Target, antibiotic biosynthesis monooxygenase from Undibacterium: MFASGYYMTAELRIKDETRVDETLAALLKLASITRTEPGCRLFMLHQDVIDKQHLFLWEGWDNESALATHLAAPHTQTYFALDLTEVLLNVGTAALL

Starting nanobody, numbered sequentially along the chain: QVQLVESGGGLVRTGGSLRLSCAASGSRLFAYAMKWYRQAPGLQREWIATIFSSGGTDYASSVEGRFTGSRENEETVYLYLNNLEPEDTAVYYCEVLIYGRAGTYWGQGTQVTVSS

Here is the predicted structure of the unmutated complex.
């Protein structure tokens, strides 16, 4: 029996409090491009309602290979190179159906 | 800085087995996928296996059924090479893909030599 998909939850922290708006814009741009990837089922950015530097990323992929492709993609690598956020946590999960 | 070290290569006879290891070190890595490649003399580098963070694996058709990958922990994977043939002679490399980090990281390689 195969998993119905591979999901990823990540927590990010915006490194520089003076660049919150810039960082959100960059991440929203990343998200819009990411959603066009053939293997992407879900890519949602949420912001902590209290701590504005604390973000959640909710991702869904066809499989682990699709996520690996995304991590290596030029649009993703371009965002990583900006060094705007720190990854606090990333957890791969499977849907319980 | 992220560093990768491959080890476990050596000289073995046809039909023999080896275990390669790839260990990543550095700050907290969030290593997502660790991939094995090999490069035989005079040839292009060839992808042979991927070990995902879950321990799931994917193989090139040239090695499927003979090579088995496994993950010990977030920083270390193994590649078990069974039923080795002279055409498996190559330098074996590991590459890591890290969630949230720009670039991919490579080790210096480990030599596998299969004699007839």
């Amino acid at each position: 029996m195969f998993a119905s998909g591979y999901y990823m939850t990540a927590e990010l922290r915006i490194k520089d409090e003076t660049r919150v708006d810039e960082t959100l814009a960059a991440l929203l741009k990343l998200a819009s491009i990411t959603r066009t990837e053939p293997g992407c089922r879900l890519f949602m950015l949420h912001q902590d309602v209290i701590d504005k530097q604390h973000l959640f990323l909710w991702e869904g992929w066809d499989n682990e290979s699709a996520l690996a492709t995304h991590l290596a993609a030029p649009h993703t690598q371009t965002y990583f190179a900006l060094d705007l956020t720190e990854v606090l946590l990333n957890v791969g999960t499977a849907a319980l159906l | 800085q992220v560093q990768l070290v491959e080890s476990g290569g050596g000289l073995v006879r046809t039909g023999g087995s080896l275990r390669l290891s790839c260990a990543a070190s550095g700050s907290r890595l969030f290593a997502y996928a660790m991939k094995w490649y090999r490069q035989a003399p005079g040839l292009q580098r060839e992808w042979i296996a991927t070990i995902f963070s879950s321990g799931g694996t994917d193989y090139a058709s040239s090695v499927e059924g003979r090579f088995t990958g496994s993950r010990e922990n977030e920083e270390t994977v193994y590649l078990y090479l069974n039923n080795l043939e002279p055409e498996d002679t190559a330098v074996y490399y590991c590459e890591v893909l890290i969630y949230g980090r720009a670039g991919t990281y490579w080790g210096q390689g480990t030599q596998v030599t299969v004699s007839s």

All structures and binding outcomes here are computed predictions, and none was tested experimentally.

## Variant 1: Y32→F, G100→Y

In the binder's CDR1, Y32 lay against target Y6, E64, L67, A68 and L71 and hydrogen-bonded to the E64 backbone. G100 in CDR3 grazed target F80 and V87. As I read the prediction, the pair was a loss for binding, so the starting design remained the parent, the best design so far. F32 kept the packing but lost the hydrogen bond. Y100 reached target L12, L57, F80 and V87, while binder F30 left target L89, so the added bulk may have shifted the loops.

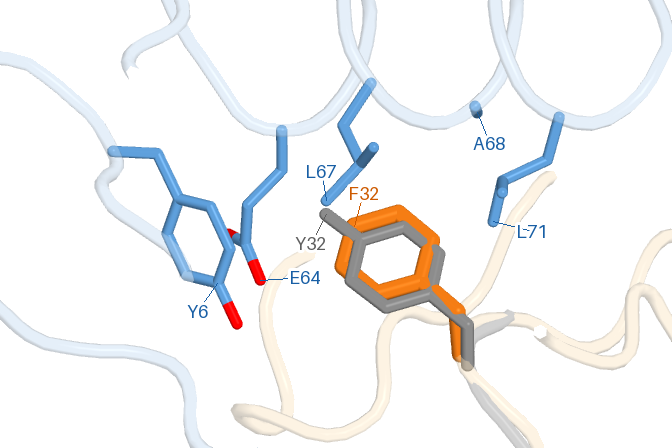
Y32→F beside target Y6, E64, L67, A68 and L71, with the old side chain gray, the new one orange and the target's residues blue. Each close-up shows one of several predicted models, with close polar atoms joined by dashes; the text counts only contacts that most of the models share.

## Variant 2: L97→V, Y99→L

In CDR3, L97 touched target A68 and L71. Y99 contacted target M8, A10, E59, L71, V87 and N90, hydrogen-bonding to E59. With both replaced, predicted binding appeared greatly diminished from the parent's. No reliable docking emerged. Leucine lacks tyrosine's reach and hydroxyl, a plausible cause, though V97 was not tested alone.

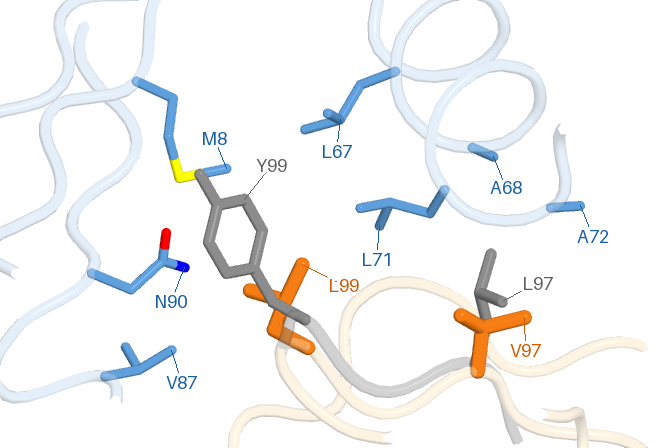
Y99→L and L97→V with target M8, A68, L71, V87 and N90.

## Variant 3: F30→S, F52→M

F30 in CDR1 covered target strand residues V87, L89 and N90, and F52 in CDR2 met helix residues E64 and S65. In this variant, predicted recognition was far poorer than in the parent. The binding mode was uncertain, perhaps because both loops had lost a broad aromatic surface.

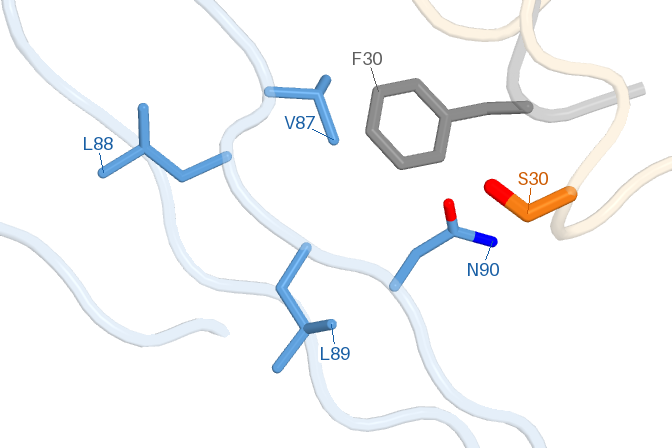
F30→S, laid onto the parent's pose, beside target V87, L88, L89 and N90.

## Variant 4: Y32→N, F52→L, L97→E, R101→Q

Binder Y32, F52 and L97 lined the target helix from E64 to L71, while R101 in CDR3 brushed target Q77 and F80. With these replacements in place, the binder was predicted to underperform the parent badly. N32 only skimmed target E64 and L71, L52 kept E64 alone, E97 moved to A72, and Q101 stayed peripheral. Binder S53 and S54 gained hydrogen bonds to E64, but F30 left target V87 and L89. Polar bonds apparently could not make up for the lost nonpolar packing.

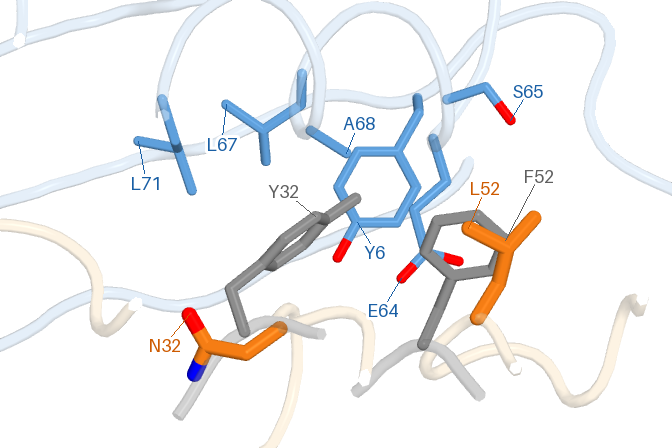
Y32→N and F52→L with target Y6, E64, S65, L67, A68 and L71.

## Variant 5: G100→D, G103→Y

In CDR3, G100 lay lightly against target F80 and V87, and the G103 backbone hydrogen-bonded to target Q77. This binder was a much weaker predicted hit than the parent. It could not be placed reliably. A charge beside nonpolar residues, or the loss of glycine's flexibility, could be responsible.

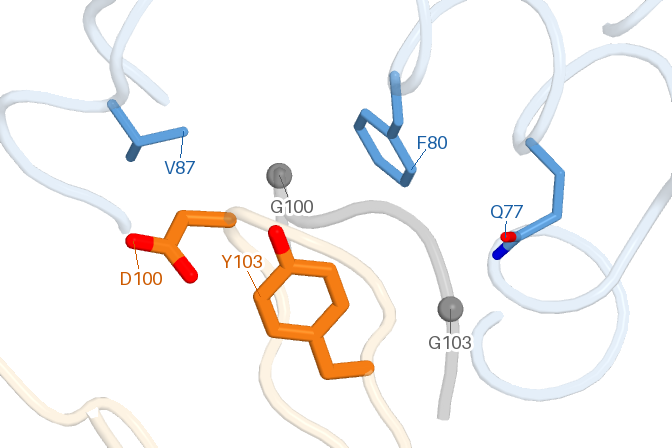
G100→D and G103→Y near target Q77, F80 and V87.

## Variant 6: F52→H, A102→V

Binder F52 rested on target E64 and S65, and A102 in CDR3 on target F80 and A81. To my eye, the modelled result was a large loss against the parent. No dependable pose formed. Histidine is more polar than phenylalanine, and branched valine may have crowded a spot suited to alanine.

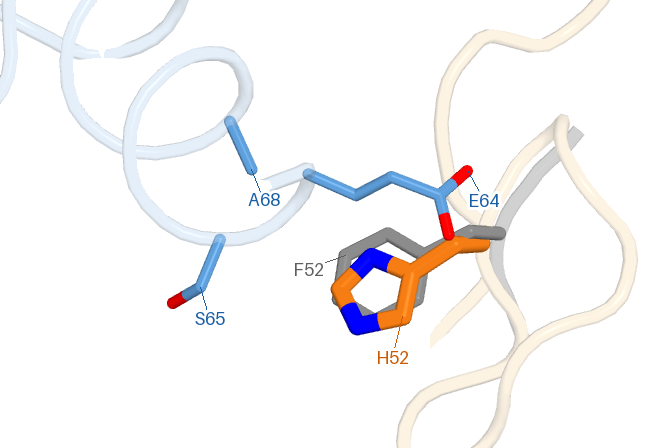
F52→H, laid onto the parent's pose, with target E64, S65 and A68.

## Variant 7: F30→V, Y32→K

Binder F30 lay on the target strand around V87, and Y32 on target Y6 and the helix around L67. In the presence of both replacements, predicted binding appeared diminished, and the parent stayed. V30 made no lasting contact. K32 touched target M8 and L71 and hydrogen-bonded to N90, while binder S53 and S54 added bonds to target E64. These gains probably fell short of what the rings had supplied.

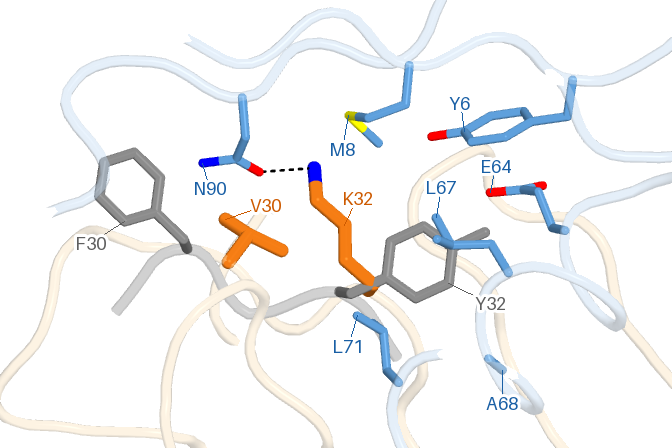
Y32→K and F30→V with target Y6, M8, E64, L67, L71 and N90.

## Variant 8: Y32→V, L97→I

Binder Y32 and L97 shared target A68 and L71, with Y32 also reaching Y6, E64 and L67. Predicted recognition was about equal to that of the parent, which was retained. V32 held target L67 and L71, and I97 held L71. New hydrogen bonds, from binder R28 to the target L88 backbone and from S53 and S54 to E64, may have offset the smaller nonpolar footprint.

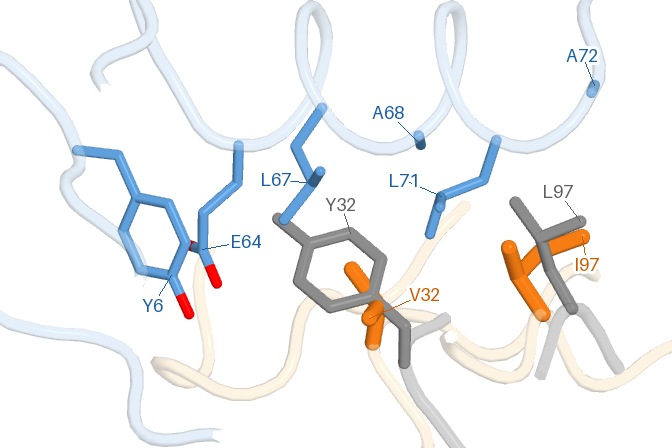
Y32→V and L97→I with target Y6, E64, L67, A68 and L71.

## Variant 9: G56→A, Y99→N

G56 in CDR2 was marginally in contact with target E64, while Y99 spanned target M8, L71 and V87 and bonded to E59. So altered, the binder fell far below the parent in prediction. Its docking was unresolved. Asparagine can hydrogen-bond, but was probably too short and polar to fill tyrosine's place.

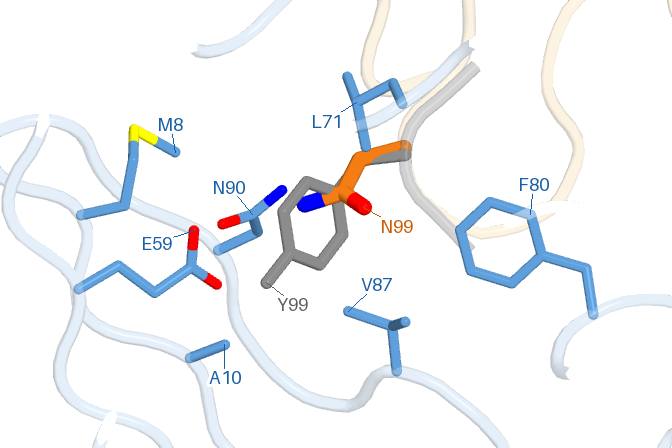
Y99→N among target M8, A10, E59, L71, V87 and N90.

## Variant 10: Y32→F, G56→R

Binder Y32 lay along the target helix and bonded to the E64 backbone, while G56 hardly reached E64. This binder was a stronger predicted hit and became the parent. F32 preserved the ring's contacts without the hydrogen bond, and R56 lay against target E64 and formed a salt bridge. That charge pairing is the likelier source of the gain, although neither replacement was tested alone.

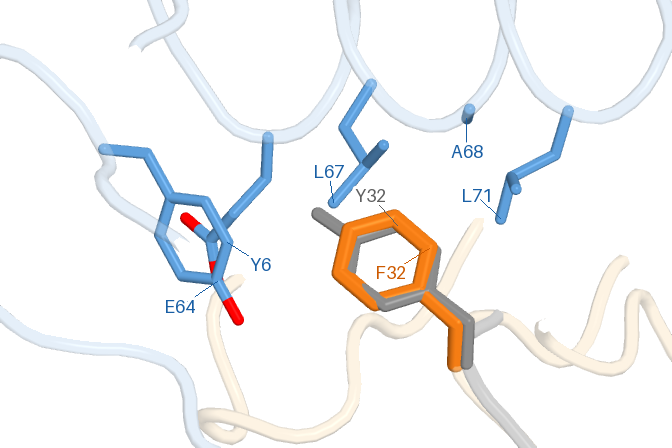
Y32→F against target Y6, E64, L67, A68 and L71.

## Variant 11: F32→M, D58→Y

Binder F32 touched target Y6, E64, L67, A68 and L71, and D58 in CDR2 grazed target S65. I read the computed outcome as a large loss against the parent. M32 gave up E64 and A68, Y58 found no stable partner, and binder A102 left target A81. The flexible methionine may have seated the helix less well than a ring.

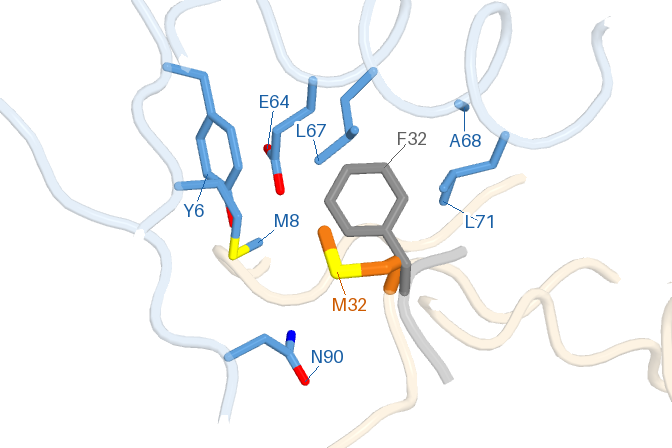
F32→M with target Y6, E64, L67, A68 and L71.

## Variant 12: R56→I, L97→I, A102→N, G103→D

Binder R56 paired with target E64, L97 touched A68, L71 and A72, A102 met F80 and A81, and G103 bonded to Q77. With all of them replaced, modelled binding appeared sharply diminished from the parent's. I56 and I97 kept only faint contact, N102 retained just F80, D103 disengaged, and binder F30 left target N90. The damage was probably cumulative.

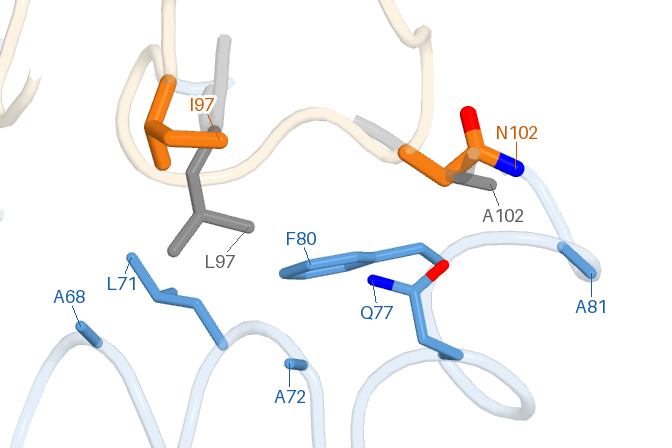
A102→N and L97→I with target A68, L71, A72, F80 and A81.

## Variant 13: Y99→G, G100→R

Binder Y99 bridged the target's strands and L71 and bonded to E59, while G100 skimmed F80 and V87. In this variant, predicted recognition was much poorer than in the parent. No credible complex emerged. Glycine would leave the tyrosine site empty, and arginine would bring charge to a nonpolar patch.

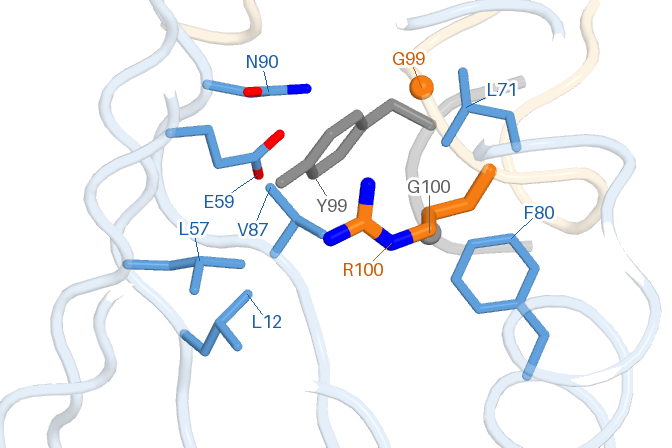
Y99→G and G100→R with target L57, E59, L71, F80 and V87.

## Variant 14: F30→Y, F32→P, S54→Y, R101→S

In this parent, F30 touched target N90, F32 covered Y6 and the helix, S54 in CDR2 hydrogen-bonded to E64, and R101 brushed Q77 and F80. With these replacements, the binder was predicted to trail the parent by a wide margin. Its placement was unreliable. Proline may have distorted CDR1, and Y54 may have disrupted the E64 bond.

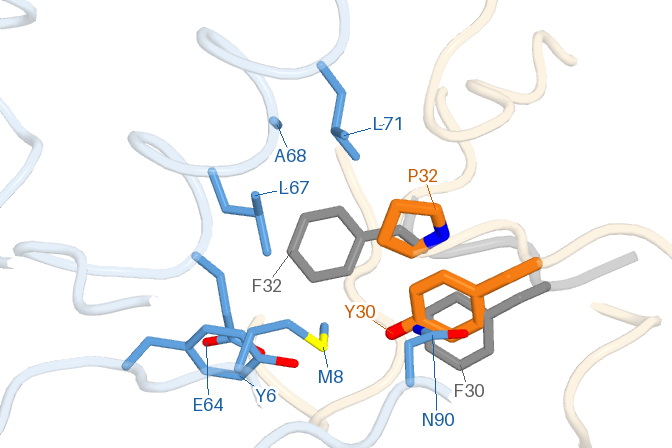
F30→Y and F32→P, laid onto the parent's pose, with target Y6, E64, L67, L71 and N90.

## Variant 15: Y99→Q, A102→S

Binder Y99 bonded to target E59 amid largely nonpolar neighbours, and A102 sat on target F80 and A81. This binder was a far weaker predicted hit than the parent. No pose could be trusted. As with leucine, asparagine and glycine, glutamine probably could not supply both the ring's packing and its hydrogen bond, though S102 may have contributed.

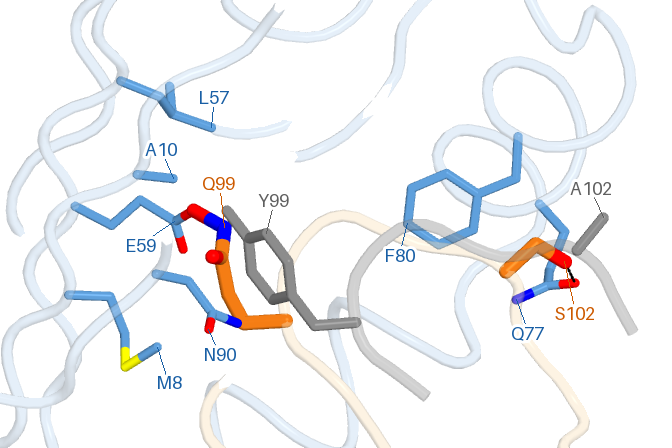
Y99→Q and A102→S with target M8, A10, E59, F80 and N90.

## Variant 16: I98→L, R101→K

In CDR3, I98 lightly touched target F80, and R101 did the same with Q77 and F80. As I see it, the pair was a predicted gain for binding, and it became the parent. L98 additionally grazed target L71, while K101 remained peripheral. Such faint contacts do not explain the improvement.

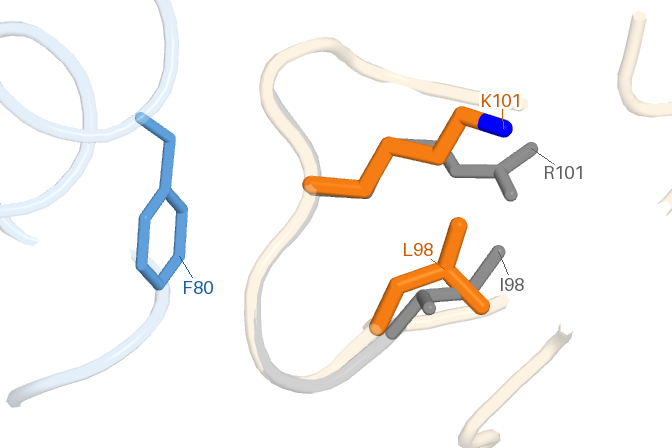
R101→K and I98→L near target F80.

## Variant 17: F30→Y, L98→V

Binder F30 now rested on target V87 and N90, and L98 skimmed L71 and F80. In the presence of these replacements, computed binding appeared diminished, so the parent stayed. Y30 kept its packing and added a hydrogen bond to the target L88 backbone. However, V98 lost L71 and binder R56 no longer lay closely against target E64, suggesting a subtle shift in fit.

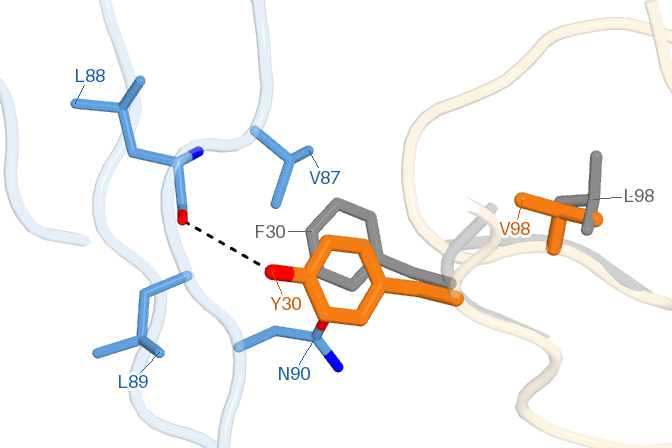
F30→Y and L98→V with target V87, L88, L89 and N90.

## Variant 18: A31→I, D58→E, L97→V, T104→E

A31 in CDR1 and T104 in CDR3 had no persistent target contact. Binder D58 hydrogen-bonded to target S65, and L97 touched A68, L71 and A72. Predicted recognition improved over the parent, and all these replacements were kept. I31 and E104 stayed clear of the target, E58 only grazed S65, and V97 held just L71, so contacts leave the gain unexplained. Valine's tolerance here points toward Y99→L as the problem in variant 2.

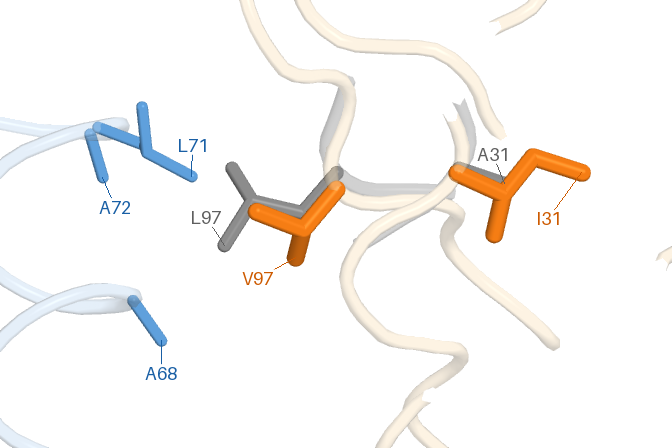
L97→V and A31→I with target A68, L71 and A72.

## The resulting design

Variant 18 was the best overall, with a confidently modelled interface and far better predicted binding than the start. It carried A31→I, Y32→F, G56→R, D58→E, L97→V, I98→L, R101→K and T104→E.

Its sequence: QVQLVESGGGLVRTGGSLRLSCAASGSRLFIFAMKWYRQAPGLQREWIATIFSSGRTEYASSVEGRFTGSRENEETVYLYLNNLEPEDTAVYYCEVVLYGKAGEYWGQGTQVTVSS

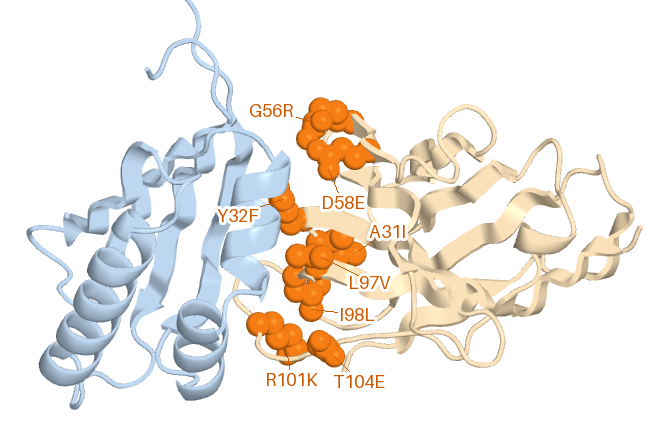
The final complex, with the target pale blue, the binder pale orange and side chains that differ from the start as orange spheres.

## What the target wants

The predictions favored tyrosine at binder position 99, lying among target M8, A10, L71, V87 and N90 and bonding to E59. Every variant replacing it lost a reliable pose, although each carried another replacement too.

They also favored phenylalanines at binder 30, on the target's V87–N90 strand, and at 32 and 52, along the E64–L71 helix. Position 32 had some latitude, since valine broke even alongside I97. An aliphatic residue at 97 suited target L71. Around target E64, the best design used S54 for a hydrogen bond and R56 for a salt bridge, and its R28 paired with target E86.

Near target Q77, F80 and A81, the predictions favored keeping binder G100, A102 and G103 small. Variants that put bulk or charge there, or polar side chains at 32, 97 or 99, fared worse, and extra hydrogen bonds did not reliably compensate for lost packing.